# Substitutions in a minibinder against actin depolymerizing factor

A helical methionine, with its flexible, nonpolar side chain, lies amid the site studied here on actin depolymerizing factor (ADF) from Eimeriorina. The binder is a helical protein of 89 residues. All structures and effects on binding are computed estimates, untested by experiment.

Target sequence: MASGMGVDENCVARFNELKIRKTVKWIVFKIENTKIVVEKDGKGNADEFRGALPANDCRFAVYNCGNKIQFVLWCPDNAPVKPRMTYASSKDALLKKLDGATAVALEAHEMGDLAPLA

Starting binder: GPEEEMKFIRELGYDIMKFIKDNDGGRVTEKELKRFILKRLKKYGFSIKNIDDVFYAFFQLIFFMDNYPDDEKQINEAIKEVRNVIRSQ

In silico complex, binder last:
């Protein structure tokens, strides 16, 4: 309440759709104002997921690999330094709300870094 | 003391923002920012074992300074958190 990045209620609701009901395979989140919000989600595979990430901006995401739900910090090297640092420093605010996602983020700076998601 | 340390942290927060602005277009790297911050912390007299935790605490402070400059309560709480992280080193 006093400090820290807010997390919109829909982030947890959509994560439960992915985790429990499996109605989507991936979710992309973004920081909007002082809150992390759901931007979009989808049922497609890793190719669709990679296409959902912006080339020059940061995002958080989760991708259901089947054997785990991988938390992704997407921070392309060509994004401005402030957003890259804001996302990095806000990661734990979102991650602590997403019970069942991997505790260690897959930090990706280019599309090749997402190869483990297959 | 704590008040002097929190004043230093506040001033360093603004120095970081100025450093980023002076390197317009976002060319400053995370590594350069960590070096900038670490150098100033060491010069002040802090011993830092894990710059990453301190670095991230500073960027939460900077987020509020940049987007909510009139919210003194949030800014002061973020300054206190930076100090707590530094002192936990």
């Amino acid at each position: 309440m006093a400090s820290g990045m807010g997390v919109d209620e829909n982030c947890v609701a959509r994560f439960n759709e992915l985790k429990i009901r499996k109605t989507v395979k991936w979710i992309v989140f973004k920081i909007e104002n002082t809150k992390i919000v759901v931007e979009k989600d989808g049922k497609g595979n890793a190719d669709e997921f990679r296409g959902a990430l912006p080339a020059n901006d940061c995002r958080f995401a989760v991708y259901n690999c089947g054997n785990k739900i991988q938390f992704v910090l997407w921070c392309p090297d060509n994004a401005p330094v402030k957003p890259r640092m804001t996302y990095a420093s806000s990661k734990d605010a979102l991650l602590k709300k997403l019970d069942g996602a991997t505790a260690v983020a897959l930090e990706a700076h280019e599309m090749g870094d997402l190869a483990p998601l297959a | 003391g704590p008040e002097e340390e929190m004043k230093f942290i506040r001033e360093l927060g603004y120095d970081i923002m100025k450093f980023i602005k002076d390197n317009d277009g976002g060319r400053v790297t995370e590594k350069e920012l960590k070096r900038f911050i670490l150098k100033r912390l060491k010069k002040y007299g802090f011993s830092i074992k894990n710059i990453d935790d301190v670095f991230y605490a500073f960027f939460q402070l900077i987020f509020f300074m940049d987007n909510y400059p009139d919210d003194e309560k949030q800014i002061n709480e973020a300054i206190k958190e930076v100090r707590n992280v530094i002192r936990s080193q």

Initially, binder Glu30, Phe55 and Phe59 surround that methionine, target Met85, while binder Asp66 forms a salt bridge with target Lys82. Each round is compared with the template, the best design so far.

## Round 1: F55V

In our computational screen, F55V is predicted to strengthen binding. On binder helix 3, phenylalanine rests against target Met85, which valine only grazes. Binder Glu30 gains a salt bridge to target Arg84, perhaps outweighing this loss and that of contacts with target Thr86 and Ser90. F55V enters the template.

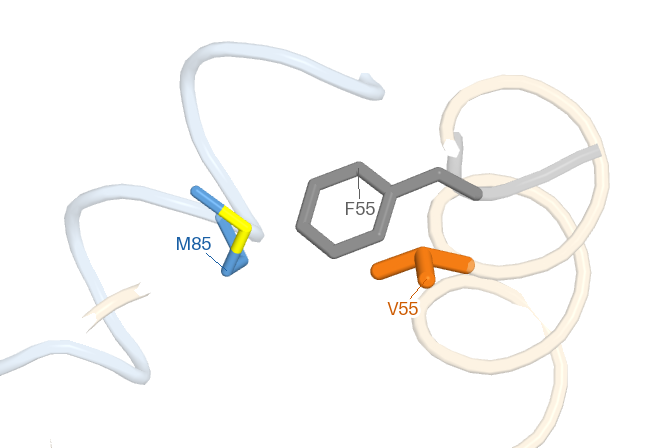
F55V beside target Met85, with the old side chain gray, the new one orange and target residues blue. Only one of the repeated predictions is pictured each time, with dashes for its possible hydrogen bonds; the discussion ignores those that don't recur across predictions.

## Round 2: I62V

Carrying I62V, the binder is expected to attach much less firmly. Ile62, on binder helix 3, has no consistent target contact, yet the variant cannot be placed reliably on ADF. The missing methyl group may support the binder's own packing. The template keeps Ile62.

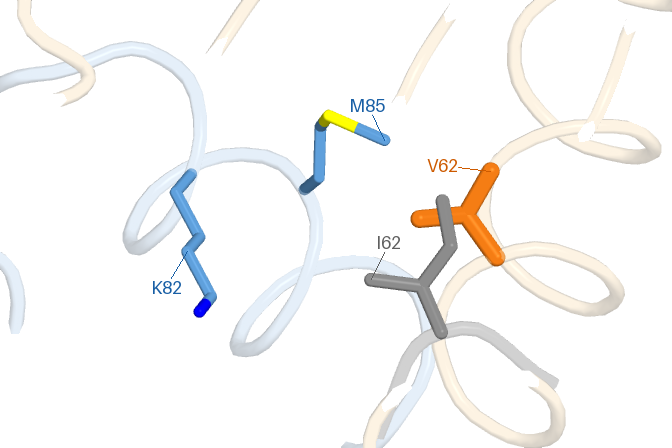
I62V with target Lys82 and Met85.

## Round 3: F59E

In predicted binding, the F59E variant is severely impaired. Phe59, on binder helix 3, lies against target Lys82 and Met85, whereas glutamate yields no dependable model of the complex. Burying a charge beside methionine probably costs more than the nearby lysine can repay. The substitution is dropped.

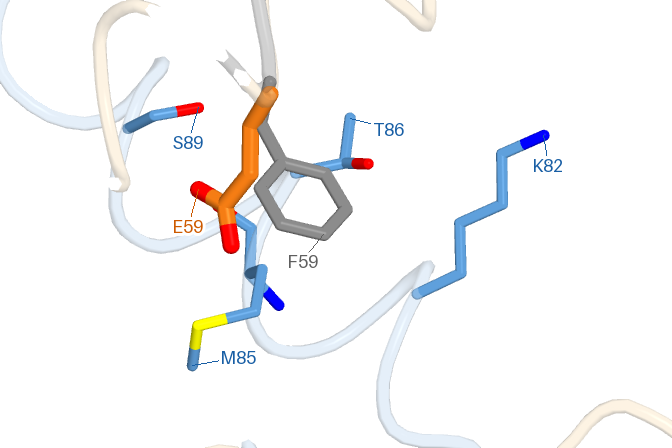
F59E laid onto the template's pose, with target Lys82, Met85, Thr86 and Ser89.

## Round 4: F64I

With F64I, modeled binding improves. On binder helix 3, phenylalanine presses on target Gly4, while isoleucine only brushes target Ser3 and Gly4. Binder Tyr68 gains a hydrogen bond to the Gly4 backbone, although binder Gln60 loses one to target Ser89. The smaller side chain may give the tyrosine room to reach its partner. F64I is carried forward.

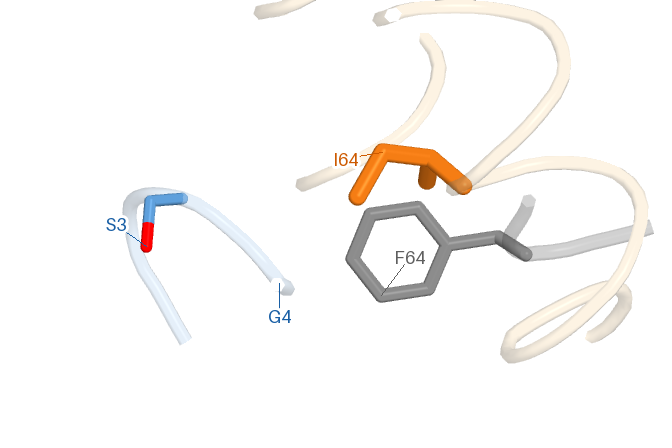
F64I with target Ser3 and Gly4.

## Round 5: E30M

E30M appears to hurt predicted binding badly. Glu30, on binder helix 2, pairs with target Arg84 and leans on target Met85; with methionine, the binder's placement becomes uncertain. A neutral side chain cannot form the salt bridge, which is the likely cause. Glu30 stays.

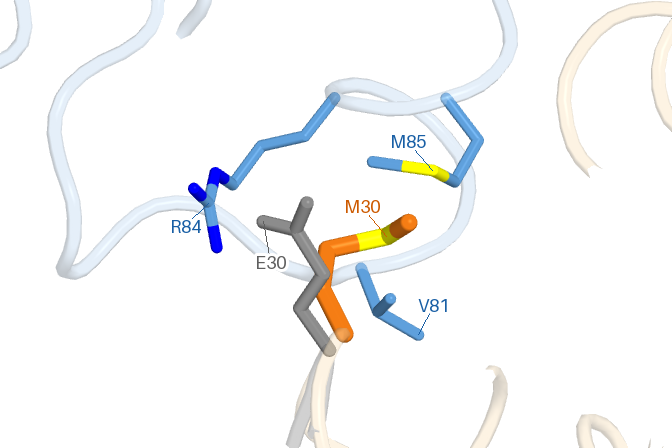
E30M laid onto the template's pose, with target Val81, Arg84 and Met85.

## Round 6: I20D

The screen predicts that I20D greatly weakens binding. At this position on binder helix 1, both side chains only skim target Lys82, so the contacts do not explain the result. A charge may be poorly tolerated where isoleucine provides nonpolar packing. The template is unchanged.

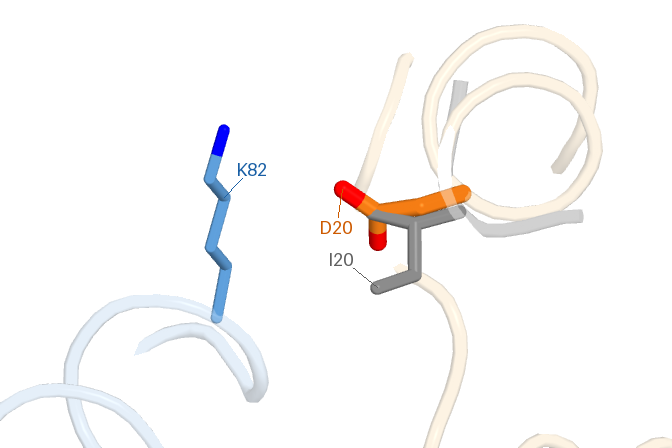
I20D with target Lys82.

## Round 7: F59G

Carrying F59G, the binder is expected to attach less firmly. The ring's packing against target Lys82 and Met85 gives way to marginal contact with target Met85 and Ser89. Binder Ile62 replaces Glu30 against Met85, and binder Gln60 moves its backbone hydrogen bond from target Ser89 to Ser3. In this template, the adjustments apparently fall short of replacing the ring, and Phe59 is retained.

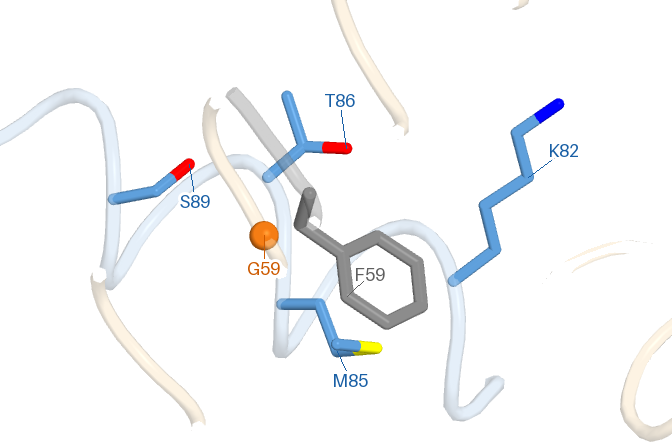
F59G with target Lys82, Met85, Thr86 and Ser89.

## Round 8: E30R, F59Y and Y68F

The variant combining E30R, F59Y and Y68F is severely impaired in computed binding. No reliable complex emerges. Arginine puts a like charge where binder Glu30 pairs with target Arg84, tyrosine adds a hydroxyl near target Met85, and phenylalanine removes the binder loop's hydroxyl near target Gly4. Any of these could contribute, and none is kept.

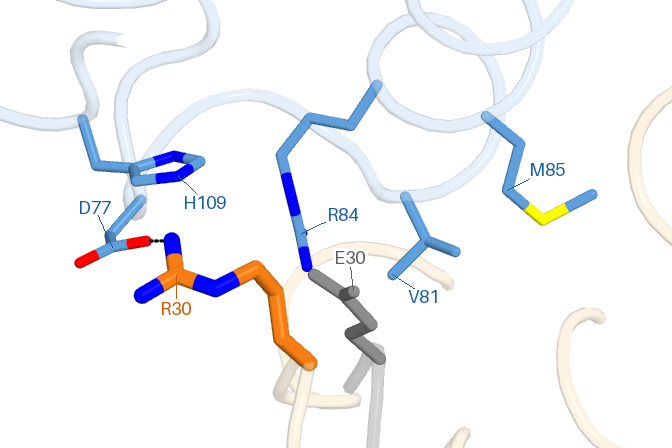
E30R with nearby target residues, including Val81, Arg84 and Met85.

## Round 9: I20N

With I20N, predicted binding suffers greatly. A faint contact with target Lys82 becomes an equally faint one with target Val81, and binder Tyr56 gains packing on target Met85. These changes do not account for the decline. Since asparagine is neutral, lost hydrophobicity seems a better explanation than charge alone. Ile20 remains.

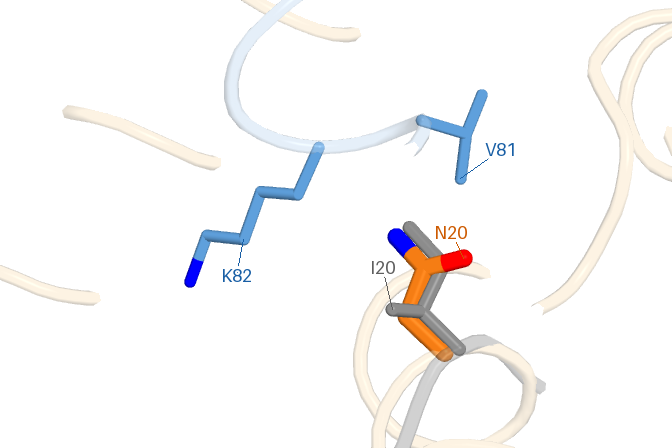
I20N with target Val81 and Lys82.

## Round 10: F63Y

F63Y seems to hurt modeled binding. Phe63, on binder helix 3, covers target Gly4, Met5 and Thr34; tyrosine leaves Gly4 and adds target Ile31 and Thr86. Among other shifts, binder Asn67 parts from Thr34 and binder Tyr68 loses its hydrogen bond to Gly4. Accommodating the hydroxyl may displace these neighbors. The template keeps Phe63.

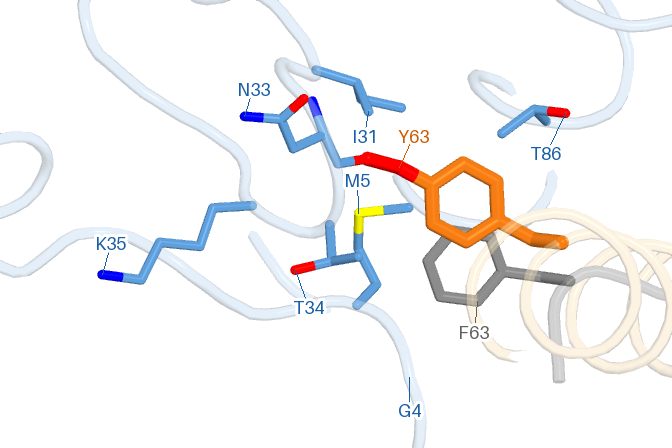
F63Y with nearby target residues, including Gly4, Met5, Ile31, Thr34 and Thr86.

## Round 11: N67T

In the screen, N67T is predicted to weaken binding sharply. Both residues sit against target Thr34 from the end of binder helix 3, but the hydrogen bond from binder Tyr68 to target Gly4 again disappears. Threonine branches close to the backbone and may distort the turn into the loop. It is not adopted.

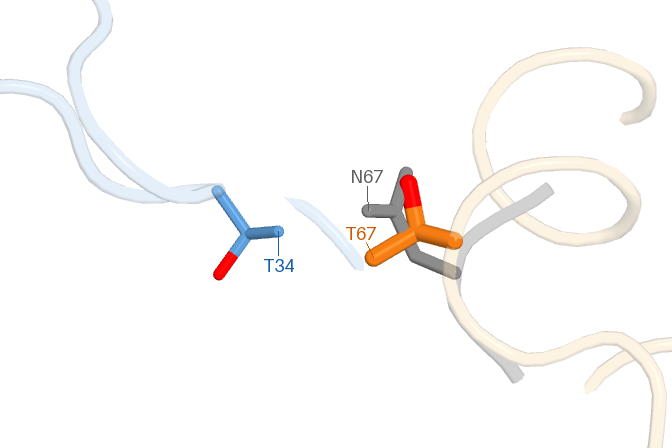
N67T with target Thr34.

## Round 12: Q74M

Carrying Q74M, the binder is expected to attach more firmly. On binder helix 4, glutamine lightly touches target Ala2, Ser3 and Gly4, and methionine just reaches Gly4. The contacts offer no clear reason, though a nonpolar side chain may settle better at this edge of the interface. Q74M joins the template.

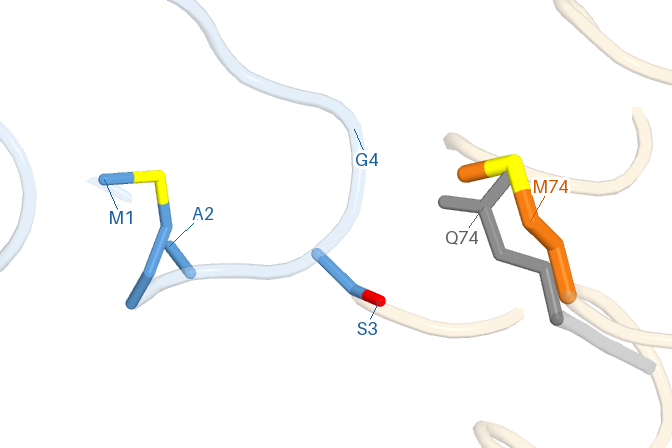
Q74M with target Met1, Ala2, Ser3 and Gly4.

## Round 13: V55F, Y56V and F59G

The variant combining V55F, Y56V and F59G is improved in predicted binding. On binder helix 3, the restored Phe55 meets target Met85 more fully than valine does, Val56 keeps tyrosine's contacts with target Ala88 and Ser89, and Gly59 gives up the ring's packing. Binder Leu33 replaces Glu30 against Met85, binder Ile20 engages target Val81, and binder Gln60 switches to the target Ser3 backbone.

Because F59G alone is unfavorable in round 7, its effect appears to depend on its neighbors. Phe55 may compensate for the missing ring, but no single substitution can be credited. All three are carried forward.

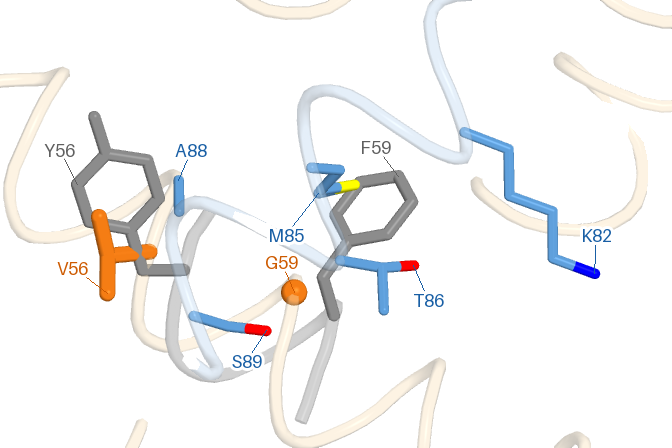
Y56V and F59G with target Lys82, Met85, Thr86, Ala88 and Ser89.

## Round 14: I20Q

With I20Q, computed binding suffers heavily. Glutamine retains isoleucine's contact with target Val81 and adds target Lys82. Binder Ile16 reaches target Met85, while binder Val56 loses target Ala88. As with aspartate and asparagine, a polar group probably suits this position poorly, even when it touches the target. Ile20 stays.

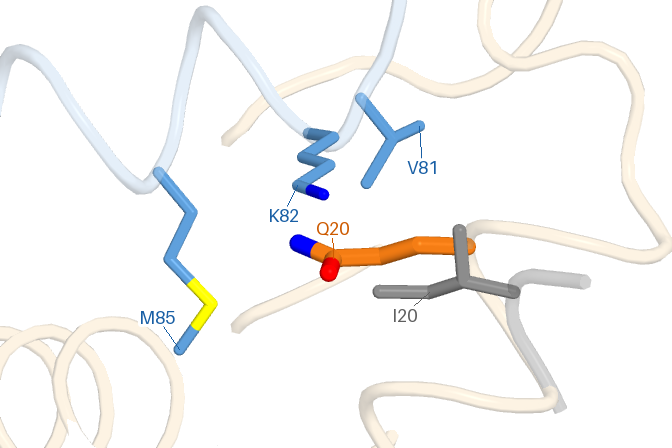
I20Q with target Val81, Lys82 and Met85.

## Round 15: Q60R

Q60R seems neutral for predicted binding. Gln60, on binder helix 3, hydrogen-bonds to the target Ser3 backbone; arginine bonds to the target Ala2 backbone and lies along Ser3. One backbone bond plausibly substitutes for the other. The template keeps Gln60.

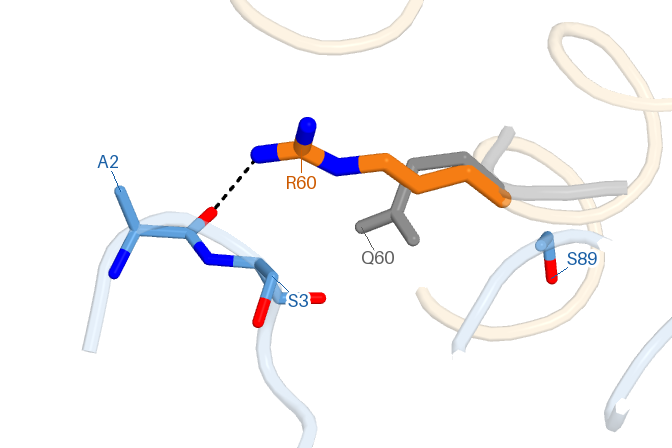
Q60R with target Ala2, Ser3 and Ser89.

## Round 16: I79V

The screen predicts that I79V leaves binding essentially unchanged. Neither side chain makes lasting contact with ADF from binder helix 4, and the fold presumably tolerates the smaller one. Ile79 is retained.

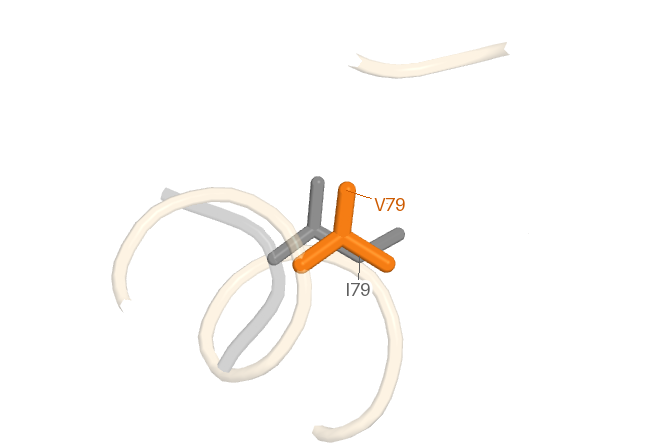
I79V, with no target residue close enough to be drawn.

## The resulting design

The best design is the template from round 13, which differs from the start by Y56V, F59G, F64I and Q74M. It is predicted to bind far better than the starting binder, and its interface is modeled with confidence.

Final binder: GPEEEMKFIRELGYDIMKFIKDNDGGRVTEKELKRFILKRLKKYGFSIKNIDDVFVAFGQLIFIMDNYPDDEKMINEAIKEVRNVIRSQ

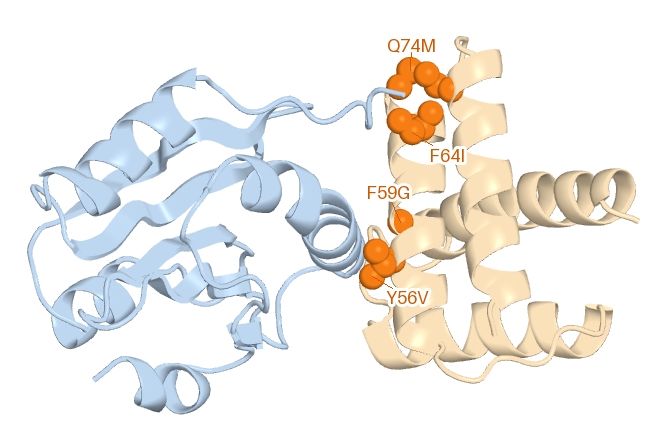
The final complex, with the target pale blue, the binder pale orange and side chains that differ from the start as orange spheres.

## What the predictions favor against ADF

The predictions favor a nonpolar surface around target Val81 and Met85, supplied by binder Ile20, Val28, Leu33, Phe55 and Ile62, with binder Val56 covering target Ala88 and Ser89. Binder positions 55, 56 and 59 are best considered together, since glycine at 59 is favored only in the combination with Phe55 and Val56. Acidic binder residues Glu30 and Asp66 flank this patch and pair with target Arg84 and Lys82, respectively.

At the target loops around Gly4 and Thr34, the models favor binder Phe63, Ile64, Asn67 and Met74, with binder Tyr68 hydrogen-bonded to the Gly4 backbone. Binder position 60 accepts either glutamine or arginine as a hydrogen-bond partner for the target backbone.

The predictions argue against polar residues at binder position 20, loss of the acid at 30, glutamate at 59 and shortening Ile62 to valine. They also disfavor F63Y and N67T, both of which cost Tyr68 its hydrogen bond.